The target is the phage tail tube protein gp19, from Halobacteria.

Target sequence: MTAAGSDPYGAHRFRVRCDALPKLGLSEVRGLSVAVESPTRDESEPEPRRPDAGGRGRRRRKRSGPRPRPRPRSPSRRETSSPPLELRRGVTDDRSLWAWFRAWVDGETTPQDVRICLLDATGEPVRGWVCRAATPVRWTGPHLVADAAAVATESLELTHEGIDAVTDLDECAD

Starting minibinder: SYYLFVEPMPGLGFPLTIEFPTLDETREAPFTTADGHRNVFTLEPLPDDRYRLTFRRDGEEQASQVVDIADFDRR

Computed backbone of the complex, before any changes:
Amino acid sequence: MTAAGSDPYGAHRFRVRCDALPKLGLSEVRGLSVAVESPTRDESEPEPRRPDAGGRGRRRRKRSGPRPRPRPRSPSRRETSSPPLELRRGVTDDRSLWAWFRAWVDGETTPQDVRICLLDATGEPVRGWVCRAATPVRWTGPHLVADAAAVATESLELTHEGIDAVTDLDECAD
Amino acid sequence: SYYLFVEPMPGLGFPLTIEFPTLDETREAPFTTADGHRNVFTLEPLPDDRYRLTFRRDGEEQASQVVDIADFDRR
Repeated sequence: MTAAGSDPYGAHRFRVRCDALPKLGLSEVRGLSVAVESPTRDESEPEPRRPDAGGRGRRRRKRSGPRPRPRPRSPSRRETSSPPLELRRGVTDDRSLWAWFRAWVDGETTPQDVRICLLDATGEPVRGWVCRAATPVRWTGPHLVADAAAVATESLELTHEGIDAVTDLDECAD
Repeated sequence: SYYLFVEPMPGLGFPLTIEFPTLDETREAPFTTADGHRNVFTLEPLPDDRYRLTFRRDGEEQASQVVDIADFDRR
């Protein structure tokens, strides 16, 4: 999700909120996506032989024919995955992304829900998503090169436990 | 190149990395922040493989420290 310059409607605003961050501007959010997991192929073959066919038998009332695995009832939930959520910004004297990362590393915080809300041209929320139980996994700070001017940026990558649509847009209030 | 990891210091509330191609002369690493401040790190060689790292914001010195050649990672 890019905050400017690529929306054909000329208004391309979003808001990100969670308890660990003040109301600050981000230039970009990436990784707001969900994929359905394909089942793993060719894992283990059914075991080919019975345990100890030689002694076989009488006490064992059941021959060890194939045992079907229990099937989930339909409709069953499919497994999904998401990449890390990436929050990017130009650096200011606000250090809340770095502070969240450090507090997480130091065991001082717990997972937090992150709300991402798309705004219309008047600044009103129109859609939103929640990344549940997000935790920092990587902070990337500015990398400067001597004798080259730069605009300093930083990013915070978060893992999370899934994405839900926001159903009450009052949760996206400023 | 020589890489210096700079810990937070007065006026700079987050860490960053500065890459220097060589350490044999004074070098500057200017950068702007999204709030519009103009910032500059200056690295000045000193005797005995030491270097003075100075952080300025909008022309005003915020902090200065001395680092040793051992503080750089050469790559």

Every structure and outcome here is a computed view of the interface, and none is a laboratory measurement.

## Candidate 1: L16R and F31D

Both edits put a charge on a binder strand. In the starting design, the first incumbent, L16 packs against target P142 and L144, and F31 against target L144, A150 and A152.

The pair is expected to weaken binding greatly, and the incumbent stays. The candidate cannot be placed on the target with confidence, so it has no new contacts to read. Both old side chains cover target L144, and burying a charge against such a nonpolar surface is probably costly. Either edit, or both, could be responsible.

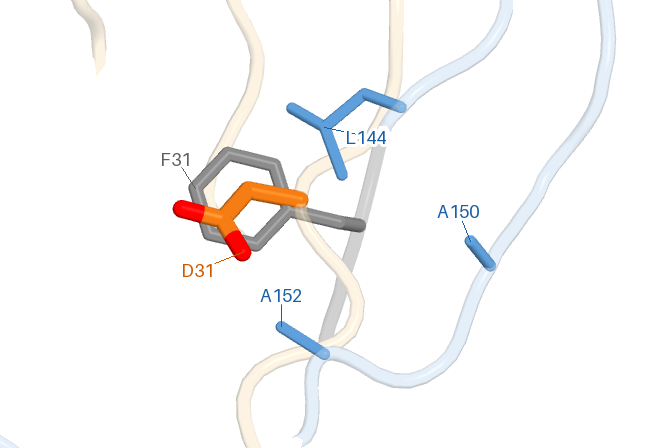
F31D, laid onto the starting design's pose, is shown by target L144, A150 and A152, with the old side chain gray, the new one orange and target residues blue. Only one of the repeated predictions is pictured each time, with dashes for its possible hydrogen bonds; a bond that most other predictions lack is treated as absent in the text.

## Candidate 2: G13N

Binder G13 sits in a loop and only grazes target R95 and W98.

G13N is predicted to strengthen the complex, and this candidate becomes the incumbent. The asparagine hydrogen-bonds to the backbone of target D93 and rests against R95. The likely benefit is that a side chain now reaches a target loop that glycine leaves almost untouched.

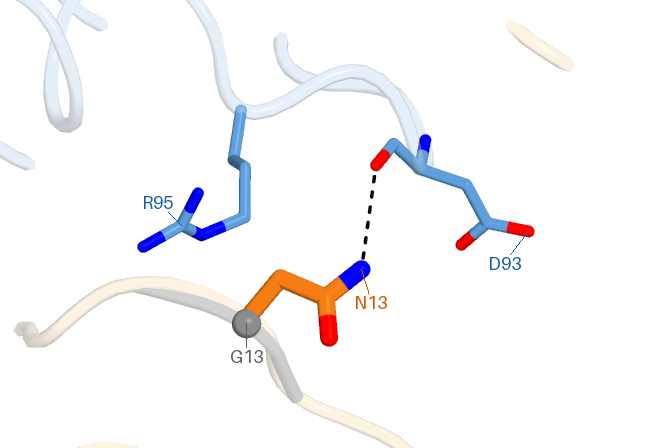
G13N is shown with target D93 and R95.

## Candidate 3: P15D

In the same binder loop, P15 lies against target W98 and W139.

The calculations indicate that P15D strongly disfavors complex formation, so it is dropped. The aspartate keeps contact with W139 but not W98, and binder N13 loses its hydrogen bond to target D93. Proline offers the tryptophans a nonpolar ring and restricts the loop's backbone. A carboxylate does neither, which may explain why the disturbance spreads to a neighbor.

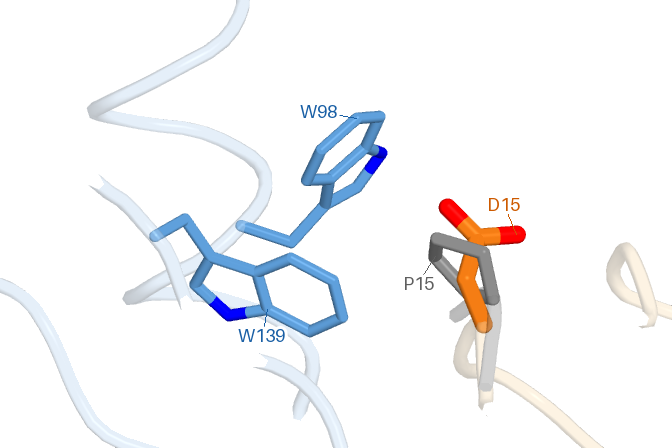
P15D is shown with target W98 and W139.

## Candidate 4: F20L and T33V

Binder F20, on the second strand, packs against target A146. Binder T33, on the third, packs against target V91.

With both edits, the modelled complex is much less stable, and the incumbent stands. L20 and V33 keep the same partners, and new packing appears between binder E19 and target H143 and between binder A29 and target L144. However, binder N13 loses its hydrogen bond to target D93, while binder A34 and D35 stop packing against target G90 and T92. The losses cluster on the target's G90 to D93 stretch, near binder position 33, though this candidate alone cannot separate the edits.

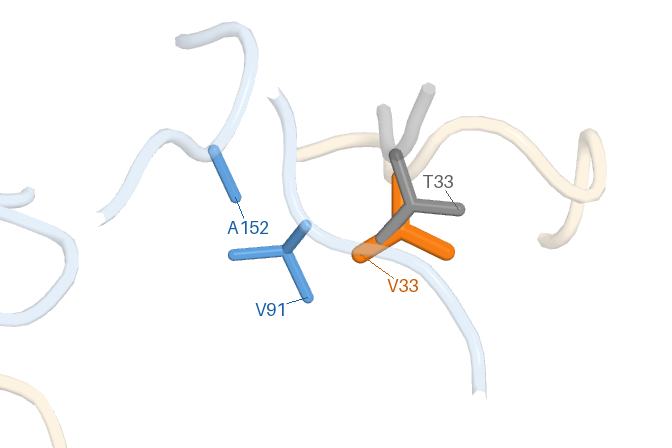
T33V is shown with target V91 and A152.

## Candidate 5: A34G

Binder A34, in the loop after the third strand, packs against target G90 and makes a backbone hydrogen bond with V91.

Computed against the incumbent, A34G is negative for binding and is not kept. The backbone bond survives, but the packing on G90 goes with the methyl group. That small contact probably matters, and glycine may also make the loop more flexible and costlier to hold in place.

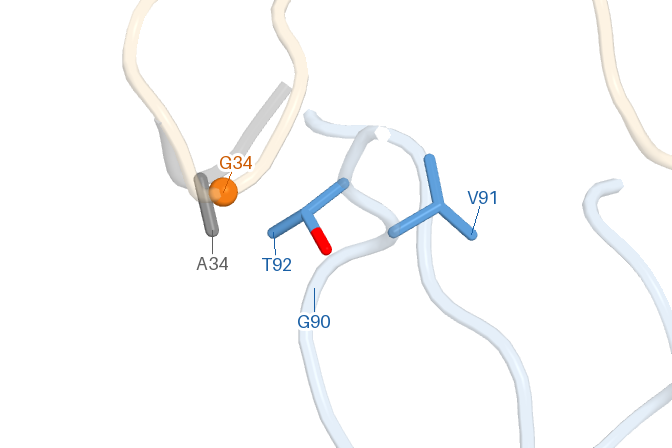
A34G is shown with target G90, V91 and T92.

## Candidate 6: T32F

On the binder's third strand, T32 pairs through backbone hydrogen bonds with target A150 and A152.

In the model, T32F appears to have no real effect on binding, and the incumbent is unchanged. The phenylalanine keeps that pairing and adds packing against target V151, while binder P30 loses its backbone bond to A150. Gain and loss may cancel. The position seems to work mainly through its backbone, which either residue can supply.

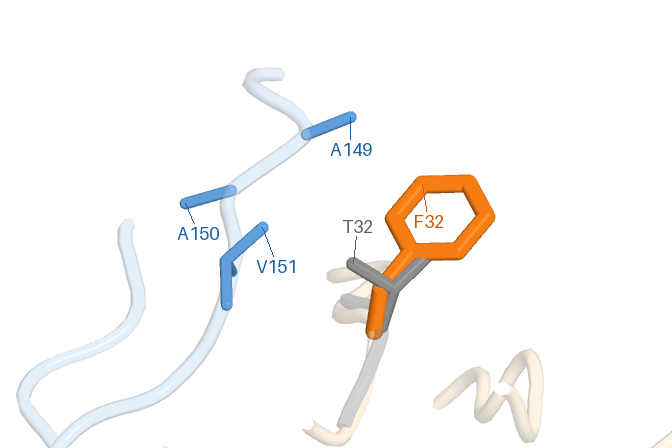
T32F is shown with target A149, A150 and V151.

## Candidate 7: N13L

The incumbent's N13 hydrogen-bonds to the backbone of target D93 and packs against R95.

N13L is expected to leave binding about as it is, so asparagine stays. Leucine cannot make the hydrogen bond, but it packs against both D93 and R95. This suggests that the advantage over glycine lies in having a side chain against this target loop, whether polar or nonpolar.

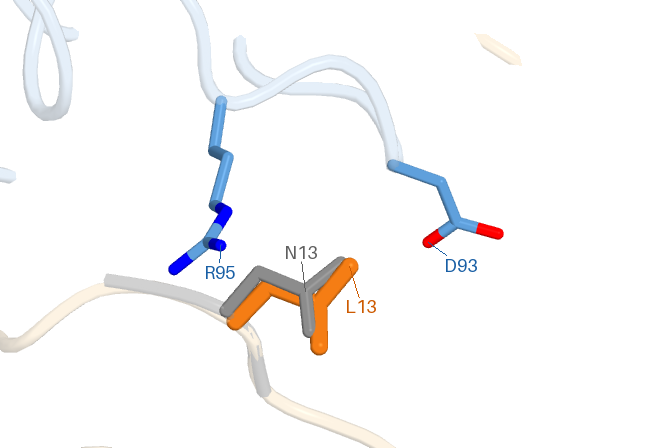
N13L is shown with target D93 and R95.

## Candidate 8: D35L

Binder D35, a loop residue, packs against target T92 and hydrogen-bonds to the backbone of D93. It also sits close to the like charge of that target aspartate.

D35L is predicted to weaken the complex severely and is discarded. Leucine removes the charge repulsion and packs against T92 and D93, but the hydrogen bond is gone, and binder F14 loses a contact it has with target W139 in the incumbent. The polar bond probably anchors this loop and is worth more than the repulsion costs.

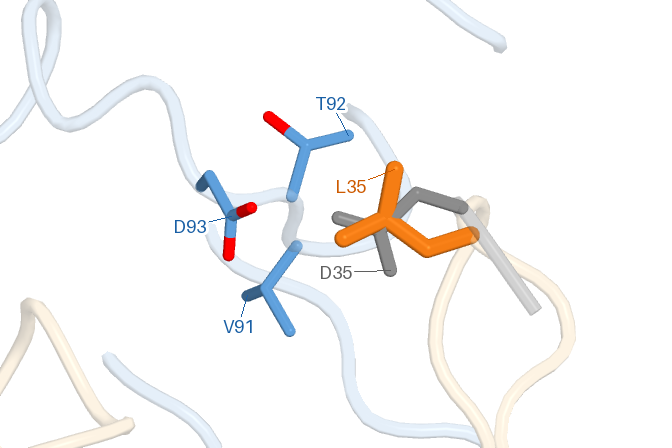
D35L is shown with target V91, T92 and D93.

## Candidate 9: R27I

Binder R27, on the third strand, packs against target A146 and forms a salt bridge with D147.

The calculations indicate that R27I disfavors complex formation, and the incumbent holds. Isoleucine touches both target residues but has no charge to pair with D147. Binder A29 gains packing on A146, while binder P30 loses its packing on target A148 and its backbone bond to A150. The salt bridge likely helps keep this strand seated along the target loop.

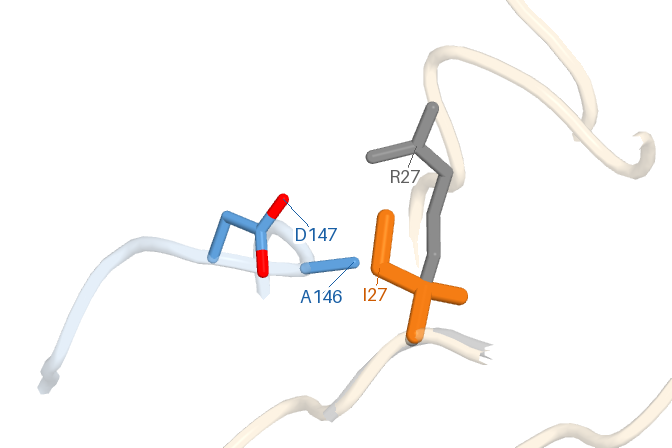
R27I is shown with target A146 and D147.

## Candidate 10: F20L

This edit from candidate 4 now comes alone, replacing the binder phenylalanine that packs against target A146.

With F20L, the modelled complex is about as stable as before, and the incumbent keeps F20. Leucine still covers A146, and binder A29 gains contact with target L144, so an aromatic ring seems unnecessary here.

The result also points to T33V as the main cause of the loss in candidate 4, although the two edits could interact. Valine has nearly the shape of threonine but lacks its hydroxyl. That group may help organize the adjoining binder loop, but no contact with the target demonstrates it.

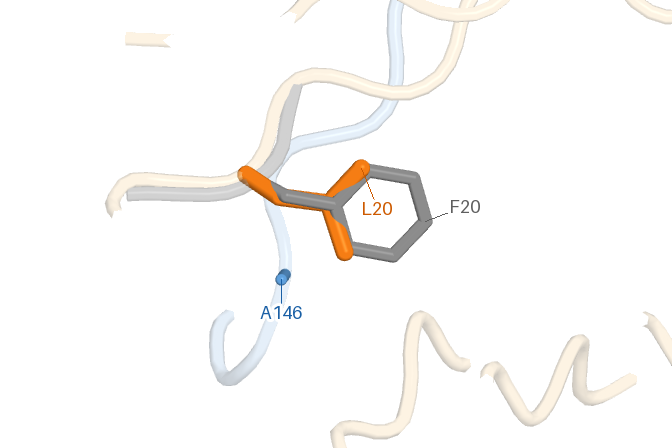
F20L is shown with target A146.

## Candidate 11: Y3H and I69R

Binder Y3, on the first strand, packs against target H143. Binder I69 lies in a loop and has no lasting contact with the target.

Computed against the incumbent, the pair is positive for binding, and both edits are carried forward. H3 only brushes H143, and R69 makes no lasting target contact either. The contacts do not explain the gain, and neither edit can be credited separately.

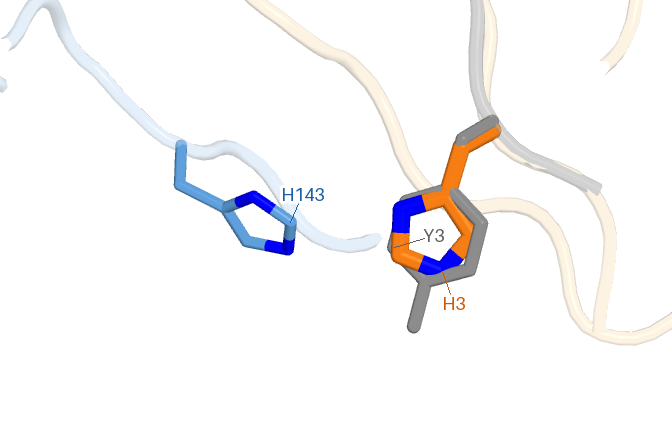
Y3H is shown with target H143.

## Candidate 12: E19H and F20A

On the binder's second strand, E19 hydrogen-bonds to target H143, packs against V145 and pairs through its backbone with L144 and A146. Its neighbor F20 covers target A146.

In the model, these edits appear to impair binding heavily, and neither is kept. H19 retains the backbone pairing but loses the bond to H143 and the packing on V145, while A20 hardly reaches A146. Strand pairing without these side-chain contacts is probably insufficient, though the share due to each edit is unknown.

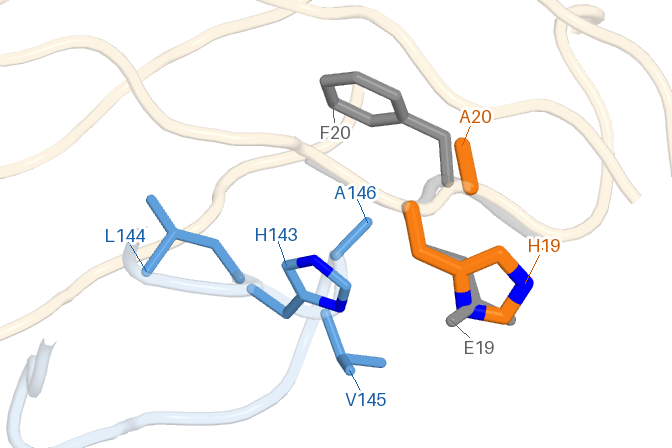
E19H and F20A are shown with target H143, L144, V145 and A146.

## Candidate 13: F14Y

In the incumbent, binder loop residue F14 packs among target V91, W98, W139 and P142.

F14Y is expected to improve binding, and this candidate takes over as the incumbent. Tyrosine keeps V91, W139 and P142, no longer packs against W98, and shows no new hydrogen bond to the target. The ring still suits this nonpolar patch, but the contacts leave the benefit of the hydroxyl unexplained.

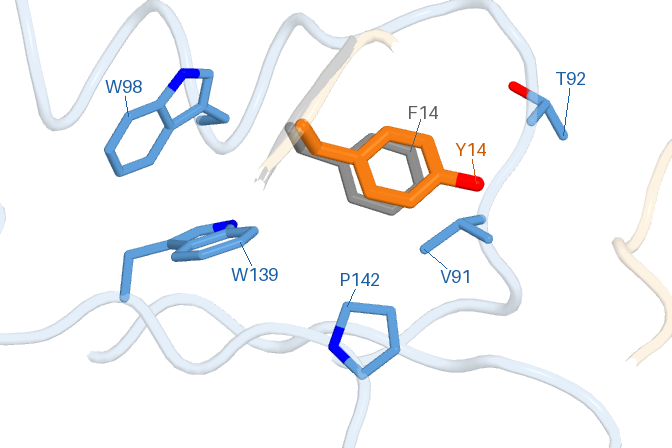
F14Y is shown with target V91, T92, W98, W139 and P142.

## Candidate 14: F20R

This edit puts a long, charged side chain where binder F20 packs against target A146.

F20R is predicted to weaken the complex drastically, and the incumbent remains. No reliable bound arrangement emerges. Since leucine is tolerated here, the likely problem is arginine's charge at a nonpolar site, either against the target or within the binder's own fold.

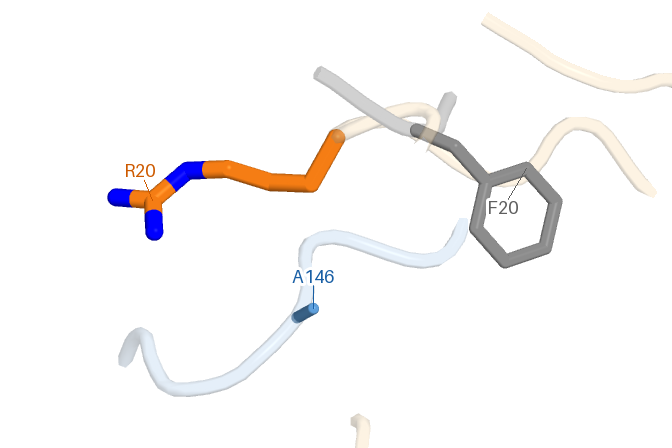
F20R is shown with target A146.

## Candidate 15: Y14F and D73E

Binder Y14 packs against target V91, W139 and P142. Binder D73, on the last strand, has no persistent contact with the target.

The calculations indicate that the pair disfavors complex formation, so the incumbent is retained. F14 touches the same target residues as the tyrosine, and E73 gains no lasting contact. Undoing F14Y is the likelier cause, given that edit's result alone in candidate 13, but a contribution from D73E cannot be excluded.

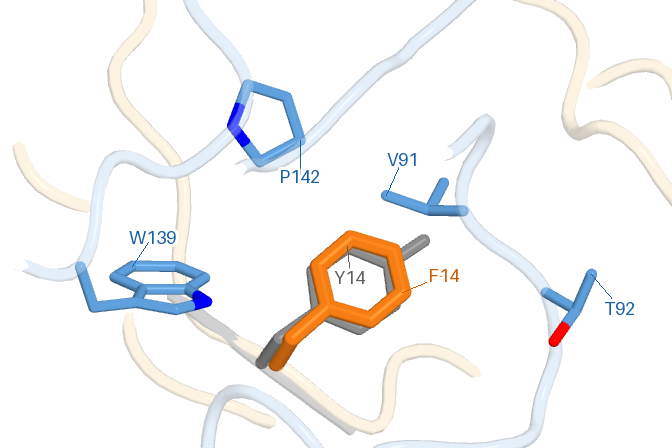
Y14F is shown with target V91, T92, W139 and P142.

## The final design

The best design overall is candidate 13, which carries Y3H, G13N, F14Y and I69R. Its interface is modelled with confidence, and it is predicted to bind far better than the starting design. Binder R57, though never edited, also forms a salt bridge with target D93 in this model.

Final sequence: SYHLFVEPMPGLNYPLTIEFPTLDETREAPFTTADGHRNVFTLEPLPDDRYRLTFRRDGEEQASQVVDRADFDRR

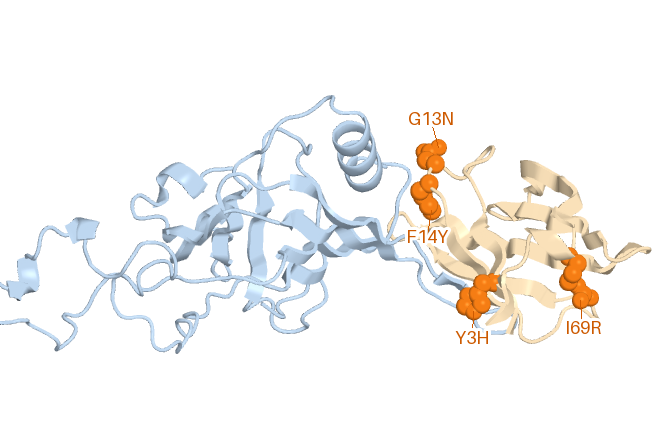
The final complex is shown with the target pale blue, the binder pale orange and the side chains that differ from the start as orange spheres.

## What the target wants

The predictions favor a binder that pairs two strands with the target's P142 to A152 stretch, through the backbones of binder positions 17, 19, 28, 30 and 32. Around that pairing they favor nonpolar cover for target L144, supplied by binder L16, I18, F31 and F41, and phenylalanine or leucine at binder position 20 against target A146. Binder R27 supplies a useful positive charge for target D147. Binder E19 is best kept for target H143, although it is only ever changed alongside another edit.

For the patch formed by target V91, W98, W139 and P142, the predictions favor tyrosine at binder position 14 and proline at 15. Along target G90 to R95, they favor asparagine or leucine at binder position 13, threonine at 33, alanine at 34 and the hydrogen-bonding aspartate at 35.

They argue against charges at binder positions 15 and 20, or at 16 and 31 together, against glycine at 13 or 34, and against nonpolar replacements for R27, D35 and probably T33. Extra bulk at binder position 32 is tolerated but brings no predicted gain.